# Fitting an antibody to a tautomerase-like domain

This site poses a mixed chemical problem. Two loops and a short helical stretch place aromatic rings and prolines beside acidic, basic and amide side chains, so a binder has to cover nonpolar surface while giving the polar groups partners. The target is a 4-oxalocrotonate tautomerase-like domain-containing protein from Psittacicella, and the binder is an antibody Fv.

Target sequence: MPHITIKAFPRNLSAEQLAKLEEAVTQVIKEQLNATDQSISIDYVEYDPATWQEEVVAVEIKPRLDKLLRKPGYEV

Starting design: VH: QVQLQESGPGLVAPSQSLSITCTVSGFSLTSYPVNWVRQPPGKGLEWLGMIGAKGSLFYNSALKSRLSISKDNSKSQVFLKMNSLHTDDTARYYCARRSRKGMDYWGQGTTVTVSS VL: DIVLTQSPASLSASVGETVTITCRASGNIEGLLAWYQQKQGKSPQLLVYYNINLGDGVPSRFSGSGSGTQYSLKINSLQPDDFGSYYCQHVYPGIFTFGGGTKLEIK

Predicted complex (target, then binder):
């Protein structure tokens, strides 16, 4: 039952662009985790850059830095 | 309903310190970042720094050694302090709220003149 | 740090004309750009956030566009009330940058 959350800065994605993102991520998860369509859920949440440190970095990036599959290339 | 109002000293001597208070109403300082911006006479806008909803501090790197921002959530006040003033620090000083829609509410600004 | 270069520094236009102001970033800012209007003797007011979104109460004759390093503010059917200065702004965690401004004068 994979659940994926994408947290990003706003980028004015259209409904078509969001659908392409969803399909691409779904396909990768199906292939790499041997998952079914029904088992996958995806959330896309936008954060203002002014709040990124307090709402994302301090909450889930910095506390788990050593465990991340991909570490940020920016200073945390 | 959202309002910000700056209060500062007006005239300050060089080498002294500047203190400005931003009093806000219509929103909580625990929910929105507040920014400081200045504008020298006849010139553009310069960002000075920001205090986040949870108290995180960010400063313009060129001014960081001279700046201090703090707030009192219970009094709805944000404070700007700048040390070692120069005549180039003469400007109108603004506080502004940051929301997802940008700096959507600004104070009227307060003029600070640095002169002997 | 990102540097924003606005052009032109000033322009004059007649009521009813369409004008375009540009903001060039020194690196890709991914659409994280706002536009502010400042009328003479007044505080700045938000016009556009995240490149293309109009602020509350902003007339639809204002529009933002661009991507990467090149951004524009377009004002259709220029009105007398549009006279003033315009600033672009980039936002990144802990770093806020204003452009140098563009002064719009009504002929």
């Amino acid at each position: 039952m994979p659940h994926i959350t994408i947290k990003a800065f706003p980028r004015n994605l259209s409904a078509e662009q969001l659908a392409k993102l969803e399909e691409a991520v779904t396909q990768v998860i199906k292939e790499q985790l041997n998952a079914t369509d029904q088992s996958i859920s995806i959330d896309y949440v936008e954060y203002d850059p002014a709040t990124w440190q307090e709402e994302v970095v301090a909450v889930e990036i910095k506390p788990r830095l050593d465990k991340l599959l991909r570490k940020p290339g920016y200073e945390v | 309903q959202v309002q910000l109002q700056e209060s500062g000293p007006g005239l300050v001597a060089p080498s002294q310190s500047l203190s400005i208070t931003c009093t806000v109403s219509g929103f909580s300082l625990t929910s929105y970042p507040v920014n400081w911006v200045r504008q020298p006479p006849g010139k553009g806008l310069e960002w000075l720094g920001m205090i986040g909803a949870k108290g995180s501090l960010f400063y313009n790197s060129a001014l960081k050694s001279r700046l201090s921002i703090s707030k009192d959530n219970s009094k709805s006040q944000v404070f700007l302090k700048m040390n070692s003033l120069h005549t180039d620090d003469t400007a109108r000083y603004y506080c502004a709220r940051r929301s997802r829609k940008g700096m959507d509410y600004w104070g009227q600004g307060t003029t600070v003149t640095v002169s002997s | 740090d990102i540097v924003l270069t606005q052009s032109p520094a000033s322009l004059s236009a007649s009521v009813g004309e369409t004008v375009t102001i540009t903001c060039r970033a020194s690196g890709n800012i991914e659409g994280l750009l706002a536009w502010y209007q400042q009328k003479q003797g007044k505080s700045p007011q938000l016009l556009v956030y995240y490149n293309i979104n109009l602020g509350d109460g902003v007339p639809s004759r204002f529009s933002g566009s661009g991507s990467g390093t090149q951004y524009s503010l377009k004002i259709n059917s220029l009105q007398p009330d549009d006279f003033g200065s315009y600033y672009c702004q980039h936002v990144y965690p802990g770093i806020f940058t204003f452009g140098g401004g563009t002064k719009l004068e009504i002929k």

Numbering runs sequentially along each chain rather than following an antibody scheme. Every structure and outcome here is computed, and none has been confirmed by experiment.

At the start, the light chain covers target F9 through N12, along with P49 and W52. Heavy-chain CDR-H2 hydrogen bonds to target E54, and both chains meet around target D48 and A50. Each design is compared with the working design, the best one up to that point.

## The light chain and target F9 to N12

The first change is light-chain I29->E, at a CDR-L1 residue with no lasting hold on the target. The model says it strengthens the interface, and it enters the working design. The glutamate makes no consistent contact either, but nearby light-chain L32 shifts from target F9 to P10. The loop may settle differently, though the contacts do not explain the gain.

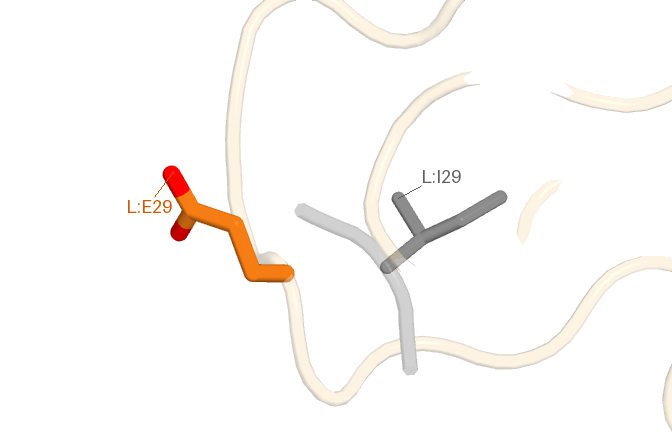
Light-chain I29->E, with the old side chain in gray and the new one in orange; target residues, blue in other close-ups, are too distant to be drawn. Dashes in these pictures mark polar contacts in a single prediction; some don't hold up in repeat predictions, and the text doesn't count them.

Next come light-chain E30->K and I52->N. E30 forms a salt bridge with target R11, while I52, in CDR-L2, rests against target N12. According to the prediction, this variant binds far worse than the working design, and it is dropped. K30 only grazes target F9. N52 hydrogen bonds to target N12, but light-chain N53 loses its own bond there, and heavy-chain M50 leaves target A50. Putting a positive charge near an arginine in place of a salt bridge is the likeliest cause, although neither change is tested alone.

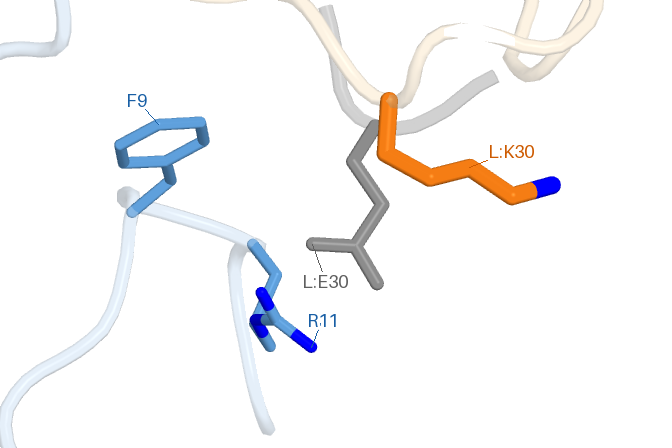
Light-chain E30->K, with target F9 and R11.

Another design pairs light-chain I52->S, again beside target N12, with P93->L in CDR-L3, where the proline lies against target F9, P49 and W52. Where these changes are made, predicted affinity climbs, and both are kept. L93 reaches target Y74 as well as F9 and W52, and the backbones of light-chain L93 and G94 both hydrogen bond to the backbone of target P49. Light-chain V91 adds contact with target A50, and S52 takes over from light-chain N53 in bonding to target N12. Leucine suits an aromatic patch and has the backbone NH that proline lacks, which plausibly explains the gain, though the serine may share in it.

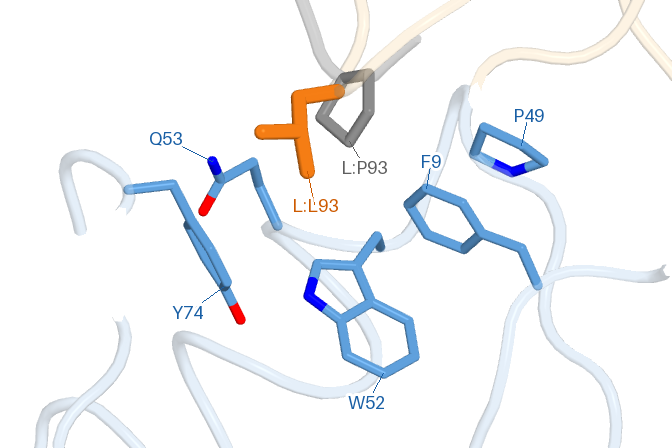
Light-chain P93->L, with target F9, P49, W52, Q53 and Y74.

## CDR-H3 and target D48

Heavy-chain R98->H and D104->S arrive with light-chain S52->R. R98 forms a salt bridge with target D48 and touches A50, D104 has no regular contact, and S52 hydrogen bonds to target N12. Were the binder to take on all three, the predicted result would be improved binding, so they join the working design. H98 hydrogen bonds to target D48 and fits against both D48 and A50, and light-chain Y50 also picks up a bond to D48. S104 stays clear of the target, while R52 lies along target N12. A compact polar ring may fit here better than a long arginine, but the credit cannot be divided.

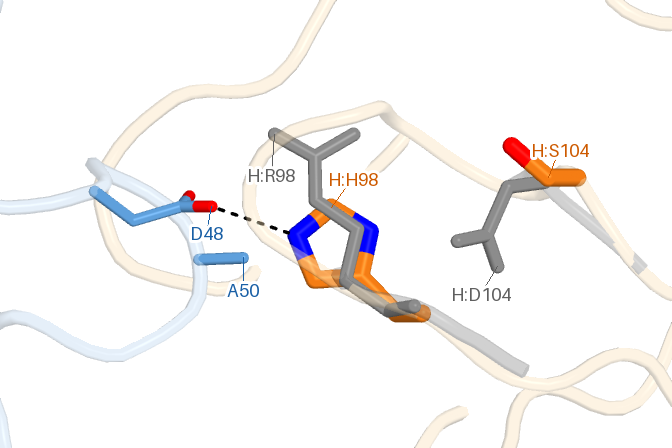
Heavy-chain R98->H and D104->S, with target D48 and A50.

The following design carries heavy-chain R100->Y and light-chain Y92->M. R100 skims target E46 and D48, and Y92 sits against target F9. In the prediction, this mutant looks like a step backward, and it is set aside. M92 still meets target F9, and Y100 hardly reaches target D48. Elsewhere, light-chain Y50 loses its bond to target D48, and heavy-chain P33 and M50 part from target T51 and A50. Either losing the ring at 92 or adding one at 100 could be unsettling the fit.

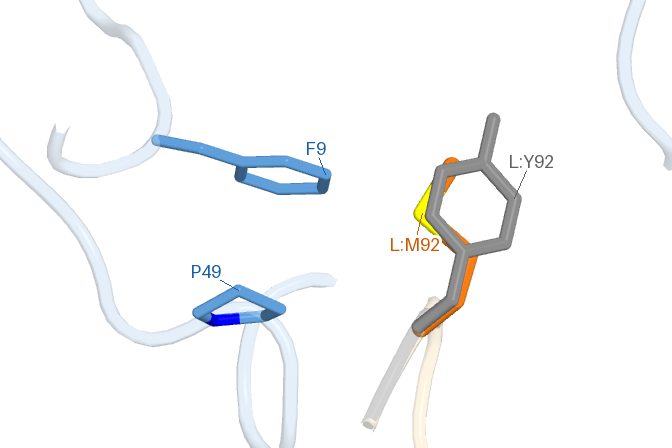
Light-chain Y92->M, with target F9 and P49.

## CDR-H2 and the light-chain loops

Heavy-chain F58->L alters the CDR-H2 ring that leans on target Q53. The model says this weakens the interface, so the phenylalanine stays. Leucine misses target Q53 and only brushes A50. Heavy-chain P33 and M50 lose their contacts, and heavy-chain K54 loses its hydrogen bond to the backbone of target E54. The flat ring seems to help seat this whole side of the antibody.

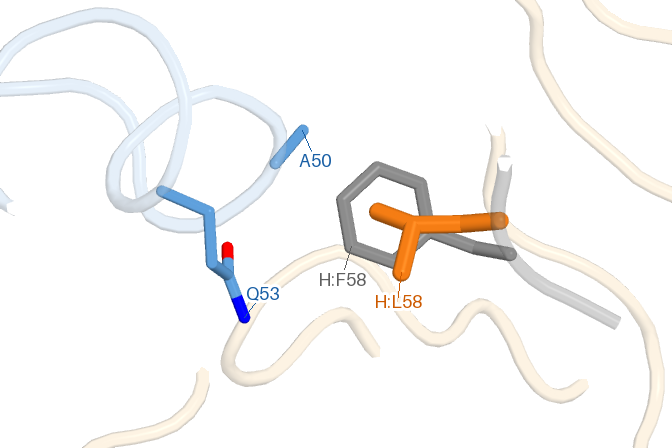
Heavy-chain F58->L, with target A50 and Q53.

Heavy-chain F58->Y is then combined with heavy-chain H98->L, changing the residues that meet target Q53 and target D48 and A50, respectively. According to the prediction, the variant binds worse than the working design, and it is not kept. Y58 makes only glancing contact with target Q53 and E54, as does L98 with target A50 and T51. Heavy-chain P33 and M50 again disengage, and light-chain V91 leaves target P49. Leucine cannot hydrogen bond to an aspartate, and the added hydroxyl may displace the ring at 58. Either could account for the loss.

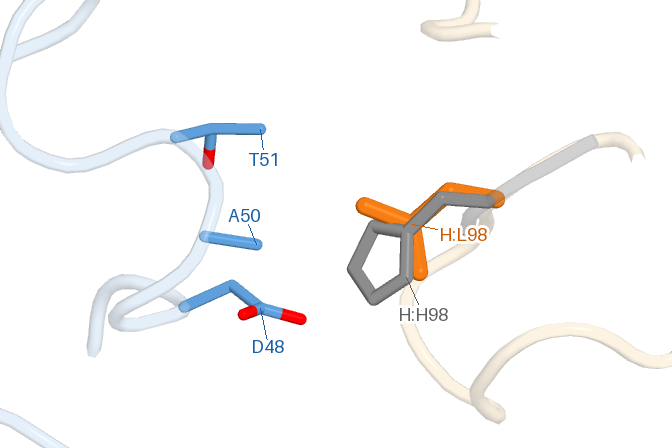
Heavy-chain H98->L, with target D48, A50 and T51.

Light-chain R52->Q replaces the arginine lying along target N12. With this change, predicted affinity is essentially preserved, and the working design keeps R52. Glutamine rests on the same asparagine, which suggests that the positive charge contributes little.

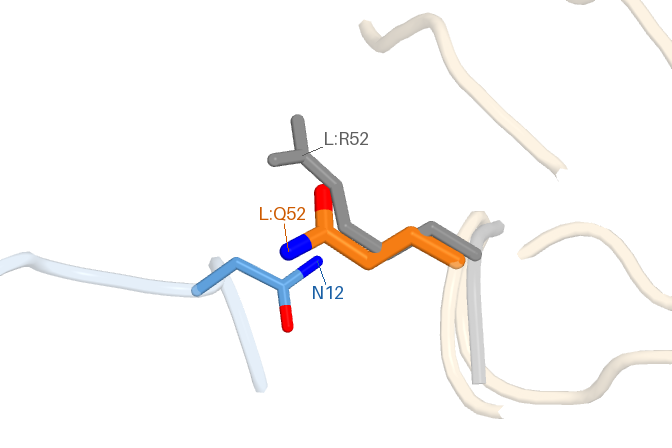
Light-chain R52->Q, with target N12.

Heavy-chain F58->V comes with light-chain L32->I and G94->K. F58 touches target Q53, L32 covers target P10 and P49, and G94 makes a backbone bond to target P49. Were the binder to adopt these, the modelled result would be a large loss of binding, so none is retained. I32 keeps both proline contacts, but V58 falls out of reach, and K94 trades the backbone bond for contact with target Q53. Heavy-chain P33, K54 and H98 also lose interactions. Positions 58 and 94 are the more plausible sources of the damage.

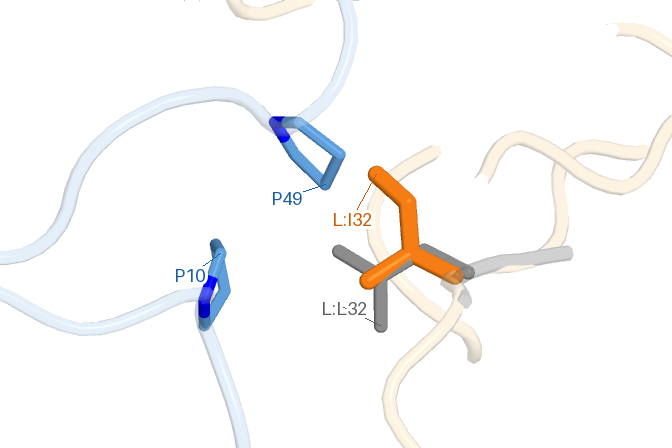
Light-chain L32->I, with target P10 and P49.

Three heavy-chain changes fall together in CDR-H2: G52->N, A53->T and F58->L. G52 just approaches target E54, A53 bonds to that glutamate through its backbone, and F58 meets target Q53. As modelled, this mutant looks like a long step backward, and it is discarded. N52 touches target E54 and T53 hydrogen bonds to it, but heavy-chain K54 and G55 each lose a bond to that residue. L58 loses touch with the target, as does heavy-chain P33. F58->L alone costs less, so the larger side chains at 52 and 53 probably add to the harm by distorting the loop around the glutamate.

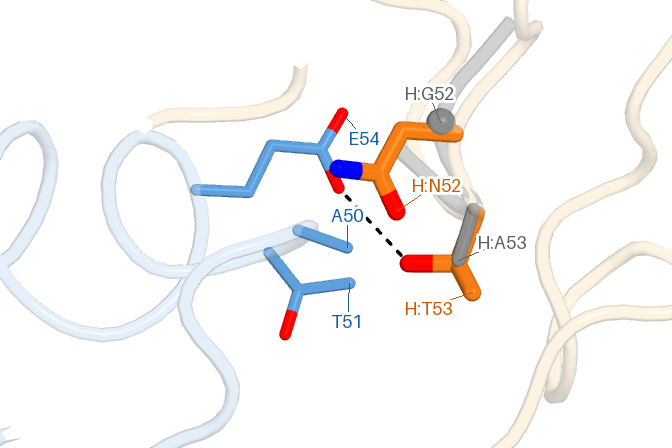
Heavy-chain G52->N and A53->T, with target A50, T51 and E54.

## CDR-H3 and CDR-L2

Heavy-chain R100->G is paired with light-chain N51->D. R100 lightly touches target E46 and D48, and N51 is similarly slight on target N12. The model says the interface is left intact, and the working design stands. G100 and D51 remain marginal, near target D48 and N12 respectively, while light-chain N53 regains its bond to N12. The arginine appears dispensable despite the acids nearby.

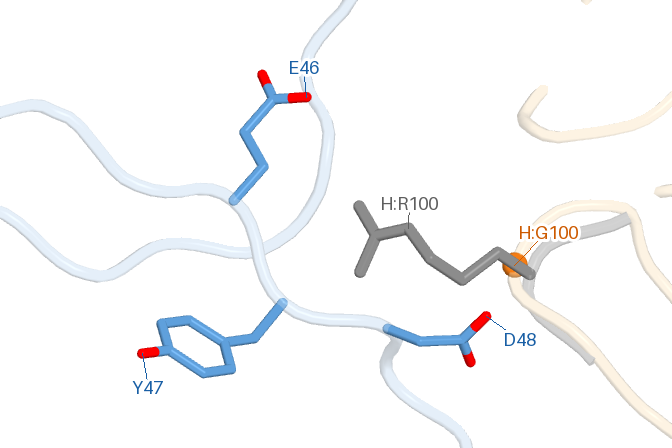
Heavy-chain R100->G, with target E46, Y47 and D48.

Light-chain N51->D returns with light-chain R52->S and heavy-chain M103->R. N51 grazes target N12, R52 lies against it, and M103 has no persistent contact. According to the prediction, this variant binds about as well as the working design, which it does not replace. R103 stays off the target and D51 remains peripheral. Light-chain S52 and N53 hydrogen bond to target N12, and light-chain L32 adds contact with target F9. Extra bonds to this asparagine seem to earn little, perhaps because water serves it equally well.

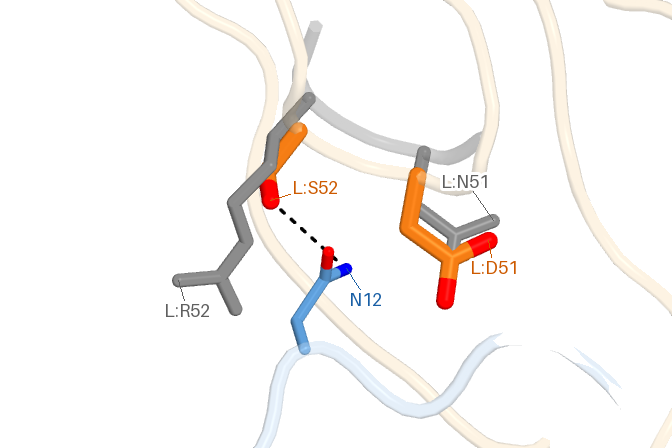
Light-chain R52->S and N51->D, with target N12.

## CDR-L3 and the heavy-chain loops

Light-chain G94->Y puts a ring on the residue whose backbone bonds to target P49. Where this change is made, predicted affinity drops steeply, so the glycine stays. Tyrosine reaches target W52 and Q53, but both CDR-L3 backbone bonds to target P49 disappear, and light-chain V91 leaves target A50. As with lysine, a large side chain here appears to prevent the close backbone approach that glycine allows.

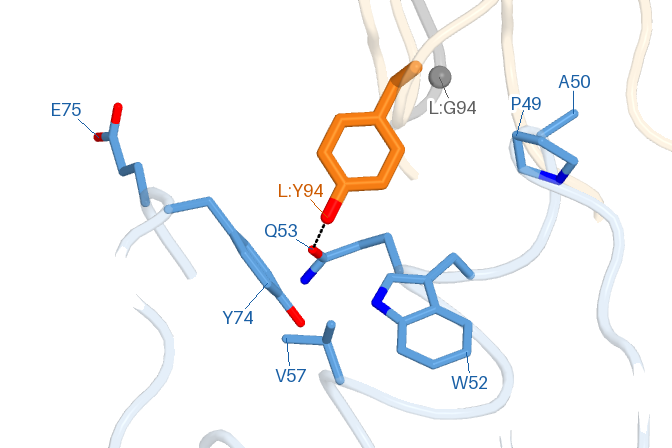
Light-chain G94->Y, with nearby target residues including P49, A50, W52 and Q53.

Light-chain Y92->F removes the hydroxyl from the ring beside target F9. Were the binder to take it on, the expected result would be no real change in binding, and Y92 remains. Phenylalanine keeps the contact, so the hydroxyl seems unnecessary.

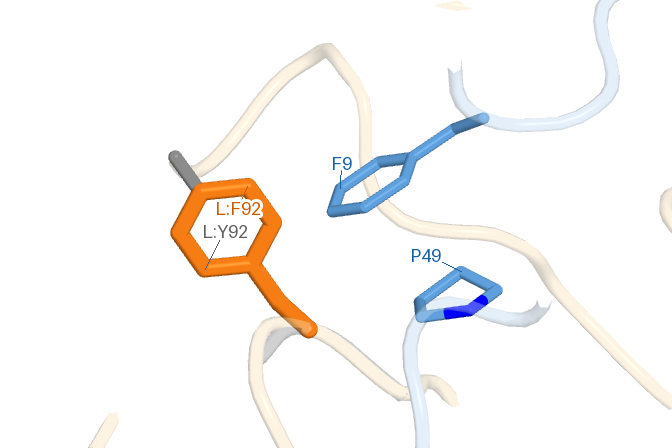
Light-chain Y92->F, with target F9 and P49.

Heavy-chain G52->Y, H98->M and R100->D are made together. G52 sits just within reach of target E54, H98 hydrogen bonds to target D48, and R100 skims target E46 and D48. This mutant looks like a major setback in the prediction and is not adopted. The model cannot place the antibody reliably, so no new contacts can be read. Crowding at 52, a lost hydrogen bond at 98 and an acid near acids at 100 are all possible causes.

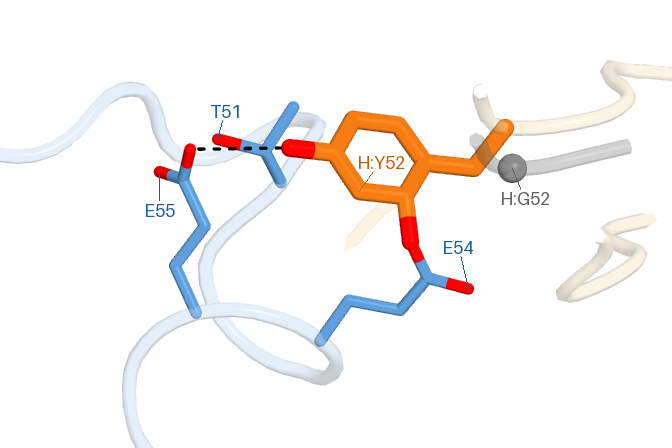
Heavy-chain G52->Y, with target T51, E54 and E55.

## The assembled interface

The best design overall carries light-chain I29->E, I52->R and P93->L with heavy-chain R98->H and D104->S. It is predicted to bind far better than the starting antibody, and its interface is modelled with confidence.

Final design: VH: QVQLQESGPGLVAPSQSLSITCTVSGFSLTSYPVNWVRQPPGKGLEWLGMIGAKGSLFYNSALKSRLSISKDNSKSQVFLKMNSLHTDDTARYYCARHSRKGMSYWGQGTTVTVSS VL: DIVLTQSPASLSASVGETVTITCRASGNEEGLLAWYQQKQGKSPQLLVYYNRNLGDGVPSRFSGSGSGTQYSLKINSLQPDDFGSYYCQHVYLGIFTFGGGTKLEIK

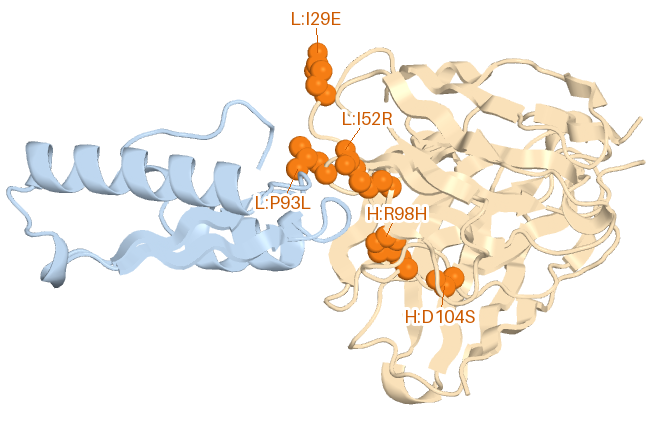
The whole final complex, with the target in pale blue, the binder in pale orange and the side chains that differ from the start as orange spheres.

The predictions favor an interface built on target D48 through E54 and supported by F9 and R11. In the light chain, that means leucine at 93 against the target's aromatic patch, glycine at 94 so the backbone can bond to target P49, an aromatic ring at 92 and glutamate at 30 facing target R11. Glutamate is also favored at light-chain 29, for unclear reasons. In the heavy chain, they favor phenylalanine at 58 on target Q53, a hydrogen-bonding residue such as histidine at 98 for target D48, and small residues at 52 and 53 so CDR-H2 can wrap target E54.

Light-chain 51 and 52 look permissive, and heavy-chain 100 appears not to need its charge. The predictions argue against bulk at light-chain 94 and against replacing heavy-chain F58. On the less direct evidence of combined changes, they also disfavor a positive charge at light-chain 30, a nonpolar residue at heavy-chain 98 and larger side chains at heavy-chain 52.